User: The target is an HMA domain-containing protein from Bacteroidota: MDILVFKTSVTQAQQVSKVKTLLTSIPAVIKWNFDLDDPDNILRVIADQLSPRQVESVLQTAGFSCQELDD

The starting antibody Fv, numbered sequentially along each chain, is: VH: QVQLVQSGAEVKKPGASVKVSCKASGYTYRTLAINWVRQAPRQGLEWMGMINFYRGRTRYAQKFKDRVTMTRDTSTSTVYMELSSLRSEDTAVYYCARGFYFTGSENLIDYWGQGTLVTVSS VL: DIVMTQTPLSLSVTPGQPASISCRSSESLLDDQDNYYLYWYLHKPGQPPQLLIYLASRRFSGVPDRFSGSGSGTDFTLKISRVEAEDVGVYYCMQSLKLPYTFGGGTKVEIK

A model of the two together, with the target as the first chain:
Amino acid sequence: MDILVFKTSVTQAQQVSKVKTLLTSIPAVIKWNFDLDDPDNILRVIADQLSPRQVESVLQTAGFSCQELDD
Amino acid sequence: QVQLVQSGAEVKKPGASVKVSCKASGYTYRTLAINWVRQAPRQGLEWMGMINFYRGRTRYAQKFKDRVTMTRDTSTSTVYMELSSLRSEDTAVYYCARGFYFTGSENLIDYWGQGTLVTVSS
Amino acid sequence: DIVMTQTPLSLSVTPGQPASISCRSSESLLDDQDNYYLYWYLHKPGQPPQLLIYLASRRFSGVPDRFSGSGSGTDFTLKISRVEAEDVGVYYCMQSLKLPYTFGGGTKVEIK
Repeated sequence: MDILVFKTSVTQAQQVSKVKTLLTSIPAVIKWNFDLDDPDNILRVIADQLSPRQVESVLQTAGFSCQELDD
Repeated sequence: QVQLVQSGAEVKKPGASVKVSCKASGYTYRTLAINWVRQAPRQGLEWMGMINFYRGRTRYAQKFKDRVTMTRDTSTSTVYMELSSLRSEDTAVYYCARGFYFTGSENLIDYWGQGTLVTVSS
Repeated sequence: DIVMTQTPLSLSVTPGQPASISCRSSESLLDDQDNYYLYWYLHKPGQPPQLLIYLASRRFSGVPDRFSGSGSGTDFTLKISRVEAEDVGVYYCMQSLKLPYTFGGGTKVEIK
């Protein structure tokens, strides 16, 4: 079980809908959500053996910034 | 590596309060919540509430809402649970447990602290 | 509150034999992404509870493959294909879809 957390530039519900299509195409993704009340627009992902780089690449290709939190 | 280390056992009289600490190490995620669960002698597990560590937002089970307060200290990575107006029925082992908070109420609870025995006796 | 009903209350199992534990919720545990927020824990004497199965059917890291979870809607099952001495303890199901989070009453597993 991998818990992946990212800061993003996704701010609106229609942007979330666009990202939903991309995330659901990744077989290793089990569950995800956005916390848009967080000033960093947090994306959370539960996955099975998924590189954070793959999530970042998918969002970045769609025109959104996405960086794993490395705290 | 996530570790949750709780404060030591306590003995209290009825009507007193107890404050249990839970220090989390390896704690890096803004979505983390600390849950509190208790187990009375020869009984099952009972969820008391949780606190979102980053935002400090709390949610309490209705049964405990008037007697429980959960707080956190981000500088020491420590969460506190205070239970007031103690009764003999509050004698239990109190666990903190790590959760990942998703939407609304959804939570995944994976690692648990070692437990803190609180004994309430006259 | 979501009521979690666990059966049986106890099992006495010969080592190497299978065990099956049932958990029923008073309402569906399905979320909007086709996941069931149902968890299985093992509570061994003198130890904190440990997570076995998350999201109804997924094994947590380090959990032996003799443990499996299944179910949907309101009916869930934990299976142990071959019970070992180290599996002794009280098994709990839990839901975390809705507040307050609630546990089943527990199933004590013992070795005969």

Expert: Every structure and binding verdict here comes from computation rather than experiment.

User: With H: and L: marking antibody residues and target residues unprefixed, what do H:Y54F, H:L108F and L:Y54K do?

Expert: This step is predicted to be strongly deleterious. In the starting design, our reference, H:Leu108 and L:Tyr54 rest against Met1, while H:Tyr54 grazes Asp38. Lysine may suit the greasy methionine poorly, but the variant cannot be placed reliably, so its contacts are unknown.

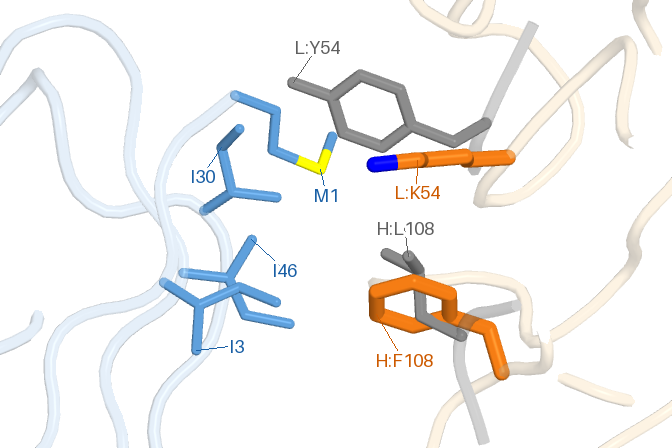
H:L108F and L:Y54K near Met1, Ile3, Ile30 and Ile46, with old side chains gray, new ones orange and target residues blue. The close-ups each come from a single predicted structure, whose polar contacts are dashed; some don't hold up in repeat predictions, and the text doesn't count them.

User: What about L:Y37L with L:R58H?

Expert: The pair comes out ahead in the prediction and becomes the reference. L:Tyr37 lies against Lys31, which the smaller L:Leu37 hardly reaches. L:His58 keeps the arginine's contact with Ile30. Less positive charge near Ile30 and Lys31 may help, though neither substitution is tested alone.

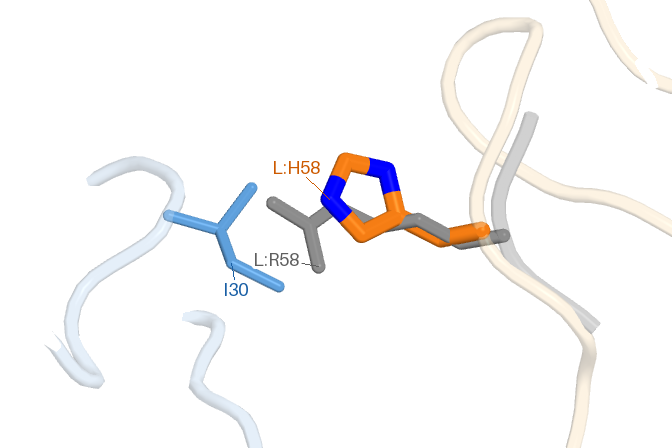
L:R58H beside Ile30.

User: How do H:F102M and L:K98Q fare?

Expert: They are predicted to be about neutral, so the reference stays. H:Phe102 contacts Lys31, Trp32, Asn33, Arg44 and Ile46. Methionine gives up Lys31 and Arg44 but hydrogen-bonds through its backbone to Asn33, perhaps an even trade. Neither L:Lys98 nor L:Gln98 steadily touches the target.

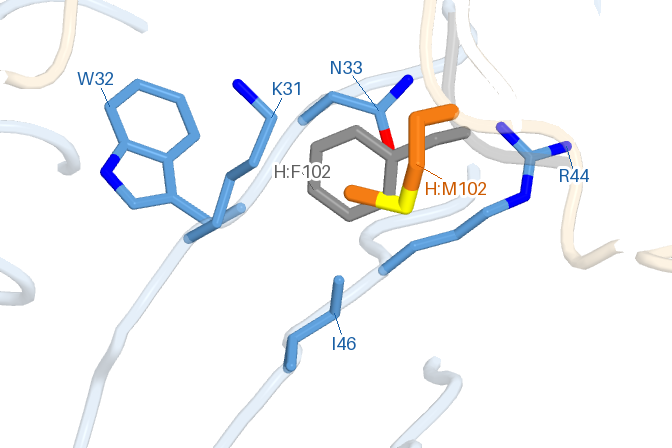
H:F102M among Lys31, Trp32, Asn33, Arg44 and Ile46.

User: And H:T103Q with H:L108K?

Expert: This step comes out behind in the prediction. H:Thr103 sits against Asn33, whereas glutamine only skims Asn33 through Leu36. H:Lys108 keeps Met1 and adds Ile3, and H:Arg57 gains a salt bridge to Asp35. Looser packing at Asn33, or a charge among hydrophobic side chains, may outweigh those gains.

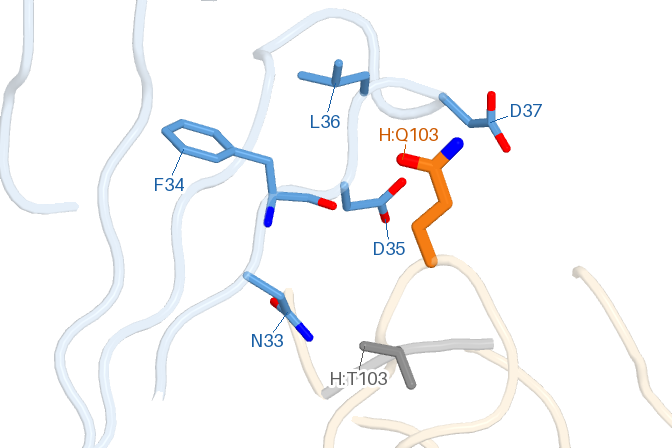
H:T103Q along the stretch from Asn33 to Asp37.

User: What happens with H:T103E and L:Y54I?

Expert: They are predicted to be deleterious. H:Glu103 trades threonine's packing on Asn33 for a position near Asp37, where like charges probably repel. L:Ile54 still touches Met1, but the antibody shifts on the target, and H:Arg30 loses its salt bridge to Asp38.

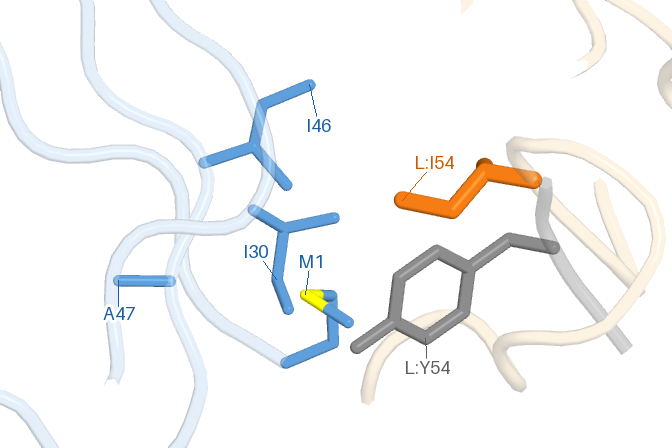
L:Y54I near Met1, Ile30, Ile46 and Ala47.

User: What do L:Q33I and L:Y54F do?

Expert: The prediction puts them far behind. L:Gln33 lies against Lys31 and Trp32 and hydrogen-bonds to the Trp32 backbone; isoleucine cannot make that side-chain bond and only brushes these residues. L:Phe54 extends its contacts from Met1 to Ile30 and Ile46, so the lost bond is a plausible culprit.

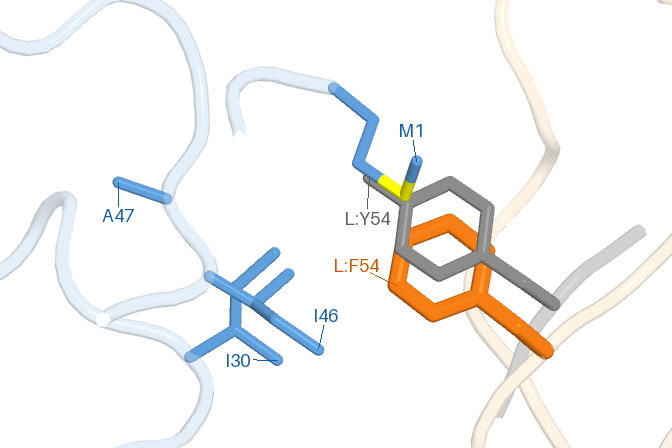
L:Y54F with Met1, Ile30, Ile46 and Ala47.

User: How about H:Y29D with L:D31G?

Expert: This pair is predicted to be deleterious. Glycine removes the salt bridge from L:Asp31 to Lys31, probably a greater loss than H:Tyr29's glancing contact with Asp71. Elsewhere, the backbone hydrogen bond from H:Tyr101 to Arg44 also disappears.

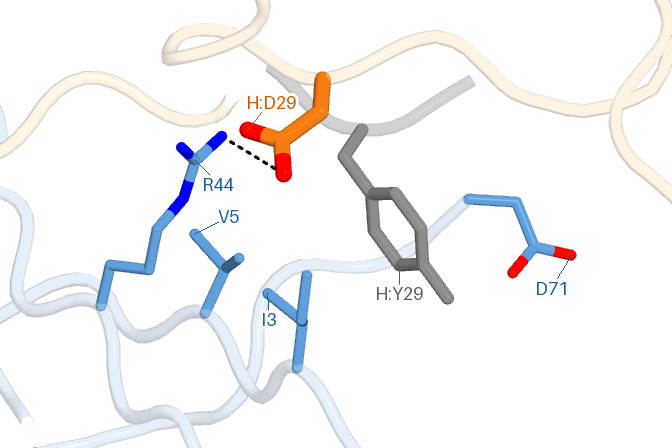
H:Y29D near Ile3, Val5, Arg44 and Asp71.

User: And H:Y101F, H:L108Y and L:L37R together?

Expert: They come out far behind in the prediction. H:Phe101 loses the tyrosine's packing and backbone bond with Arg44, while L:Arg37 brings a positive charge close to Lys31. Either could hurt, even though H:Tyr108 reaches Ile3 as well as Met1.

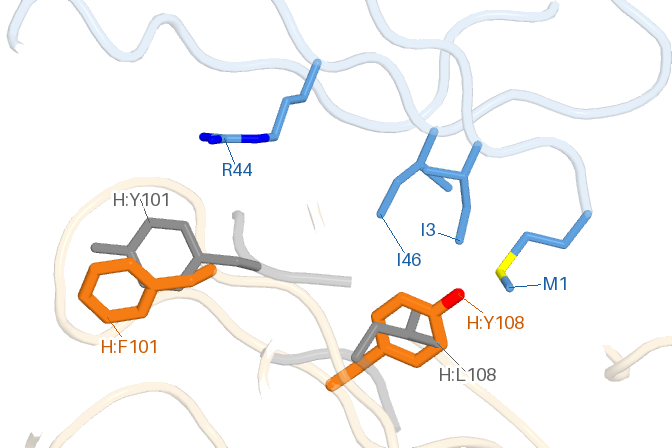
H:L108Y and H:Y101F with Met1, Ile3, Arg44 and Ile46.

User: What follows from H:F102L, L:L37Y and L:H58F?

Expert: A strongly deleterious effect is predicted. H:Leu102 makes a backbone bond to Asn33 but keeps only Ile46 from the phenylalanine's broad packing, which may be the main cost. The restored L:Tyr37 hydrogen-bonds to Lys31, and L:Phe58 stays on Ile30.

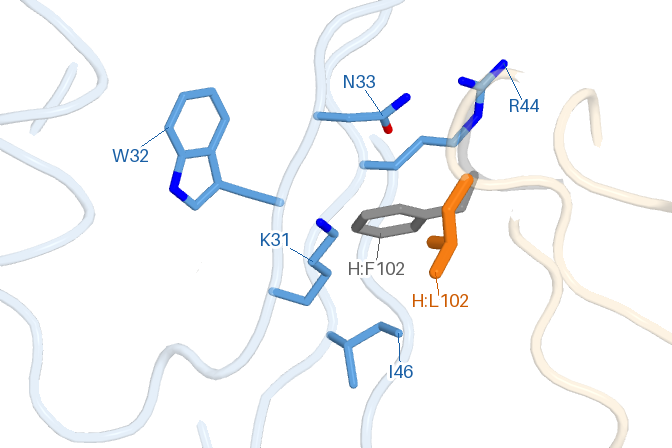
H:F102L among Lys31, Trp32, Asn33, Arg44 and Ile46.

User: What about H:T31Y with L:Q33Y?

Expert: This step falls far behind in the prediction. H:Tyr31 replaces threonine's packing on Arg44 with a backbone bond to it and reaches Ile42 and Leu69. However, L:Tyr33 loses the hydrogen bond to Trp32, and L:Asn35 its bond to Ile30, suggesting that the bulky ring unsettles this light-chain loop.

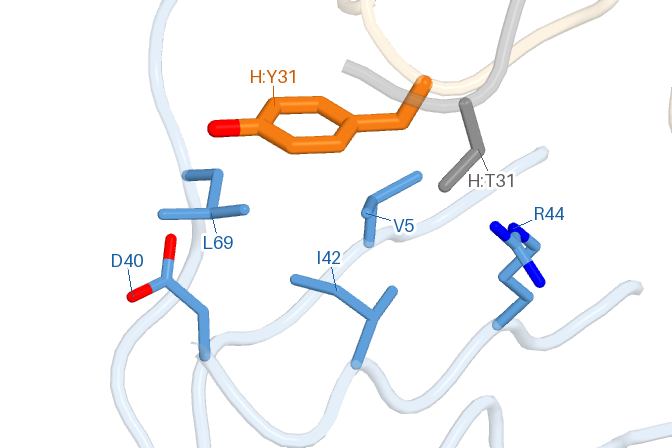
H:T31Y near Val5, Asp40, Ile42, Arg44 and Leu69.

User: How do H:Y101K, H:G104D and L:N35V fare?

Expert: They are predicted to be beneficial and are carried into the reference. L:Val35 exchanges asparagine's bond to the Ile30 backbone for packing against Ile30 and Lys31, plausibly a good nonpolar fit. H:Lys101 retains the packing and backbone bond with Arg44 despite their like charges, and H:Asp104, like the glycine, has no stable contact. The contacts leave the source of the gain unclear.

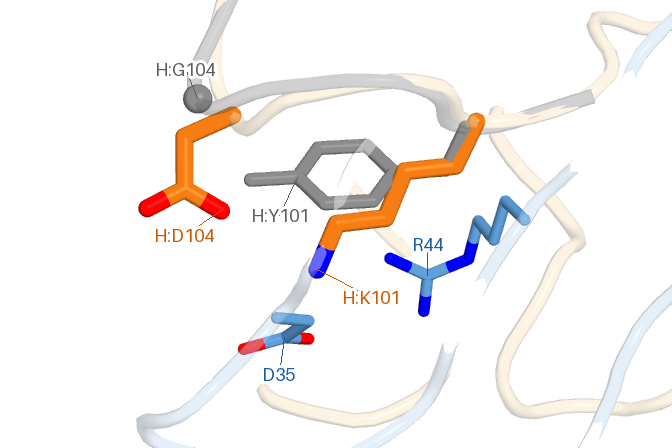
H:Y101K and H:G104D with Asp35 and Arg44.

User: And H:F102K, H:D110E and L:L55F?

Expert: These are predicted to be strongly deleterious. H:Lys102 leaves the phenylalanine's site on Lys31, Trp32, Arg44 and Ile46 and turns toward Phe34 and Asp35, probably sacrificing useful nonpolar packing. L:Phe55 adds Ile30 to the leucine's contacts, while H:Glu110 grazes Ile3 instead of Met1.

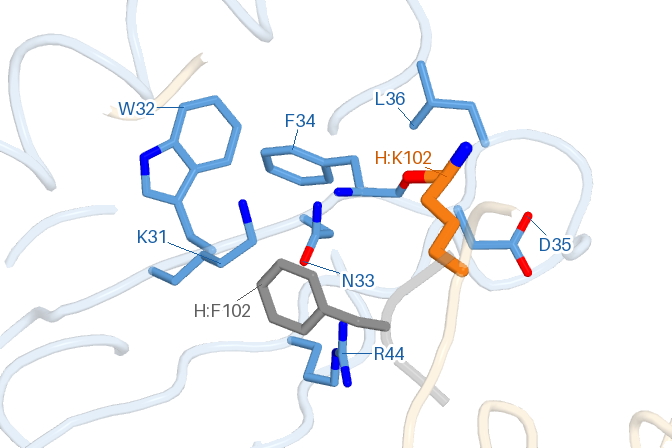
H:F102K beside Lys31 through Leu36, and Arg44.

User: What do H:Y29I, H:Y54D and L:L55I do?

Expert: They come out behind in the prediction. H:Asp54 puts a negative charge beside Asp38, which tyrosine only brushes, so repulsion is a likely factor. L:Ile55 keeps Ile46 but swaps Lys31 for Ile30, and H:Ile29 loses a faint contact with Asp71.

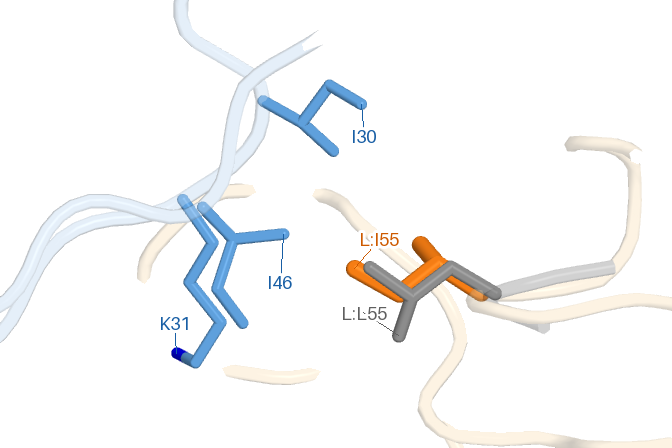
L:L55I near Ile30, Lys31 and Ile46.

User: What about H:F102M with L:L97F?

Expert: This pair is predicted to be beneficial and becomes the reference. H:Met102 keeps Lys31, Trp32, Ile46 and the backbone bond to Asn33, while shedding packing on Asn33 and Arg44. Neither L:Leu97 nor L:Phe97 holds a target contact, and L:Leu37 replaces L:Val35 against Lys31. These contacts do not explain the gain, and H:F102M is about neutral in its earlier pairing.

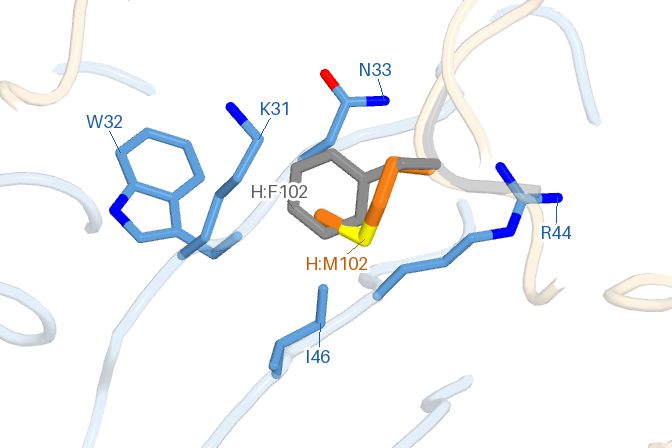
H:F102M with Lys31, Trp32, Asn33, Arg44 and Ile46.

User: And H:Y27H, H:T31W and L:Q33V?

Expert: The step comes out behind in the prediction. H:His27 loses tyrosine's contact with Ile3, and L:Val33 keeps glutamine's packing but not its bond to Trp32. H:Trp31 adds Asp71 to Val5, yet H:Arg30 loses its backbone bond to Arg44 and H:Arg55 its salt bridge to Asp35. The polar losses may dominate.

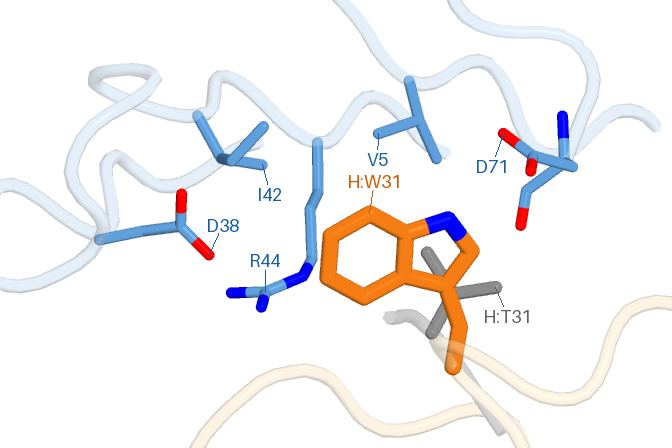
H:T31W near Val5, Asp38, Ile42, Arg44 and Asp71.

User: Which design is best overall?

Expert: The reference carrying H:Y101K, H:F102M, H:G104D, L:N35V, L:Y37L, L:R58H and L:L97F comes out far ahead of the start in the prediction, with a confidently modelled interface: VH: QVQLVQSGAEVKKPGASVKVSCKASGYTYRTLAINWVRQAPRQGLEWMGMINFYRGRTRYAQKFKDRVTMTRDTSTSTVYMELSSLRSEDTAVYYCARGFKMTDSENLIDYWGQGTLVTVSS VL: DIVMTQTPLSLSVTPGQPASISCRSSESLLDDQDVYLLYWYLHKPGQPPQLLIYLASHRFSGVPDRFSGSGSGTDFTLKISRVEAEDVGVYYCMQSFKLPYTFGGGTKVEIK

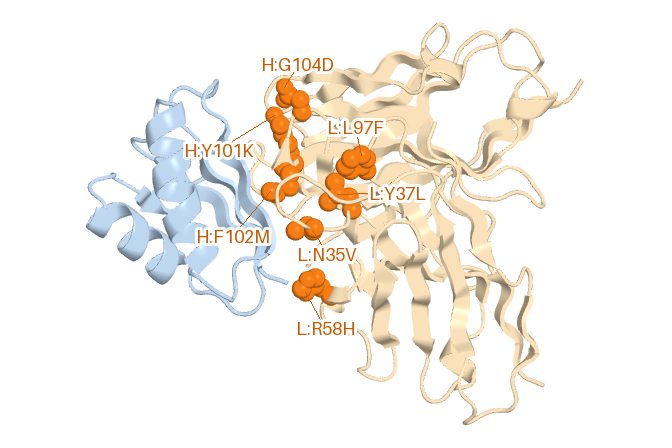
The final complex, target pale blue and antibody pale orange, with substituted side chains as orange spheres.

User: What does this target want from a binder?

Expert: The substitutions come in groups, so these lessons are inferences. The predictions favor complementary charges: H:Arg30 against Asp38 and Asp40, H:Arg55 against Asp35, and L:Asp31 and H:Glu106 around Lys31. They also favor L:Gln33 bonding to the Trp32 backbone, since every step replacing it falls behind, and a backbone bond from H:101 to Arg44.

For packing, they favor methionine or phenylalanine at H:102 across Trp32 and Ile46, with H:Phe100 over Ile3 and Val5, and H:Leu108 and L:Tyr54 kept against Met1. They disfavor designs with leucine or lysine at H:102, large aromatics at H:31, acids at H:54 or H:103 beside the acidic loop, or arginine at L:37 next to Lys31.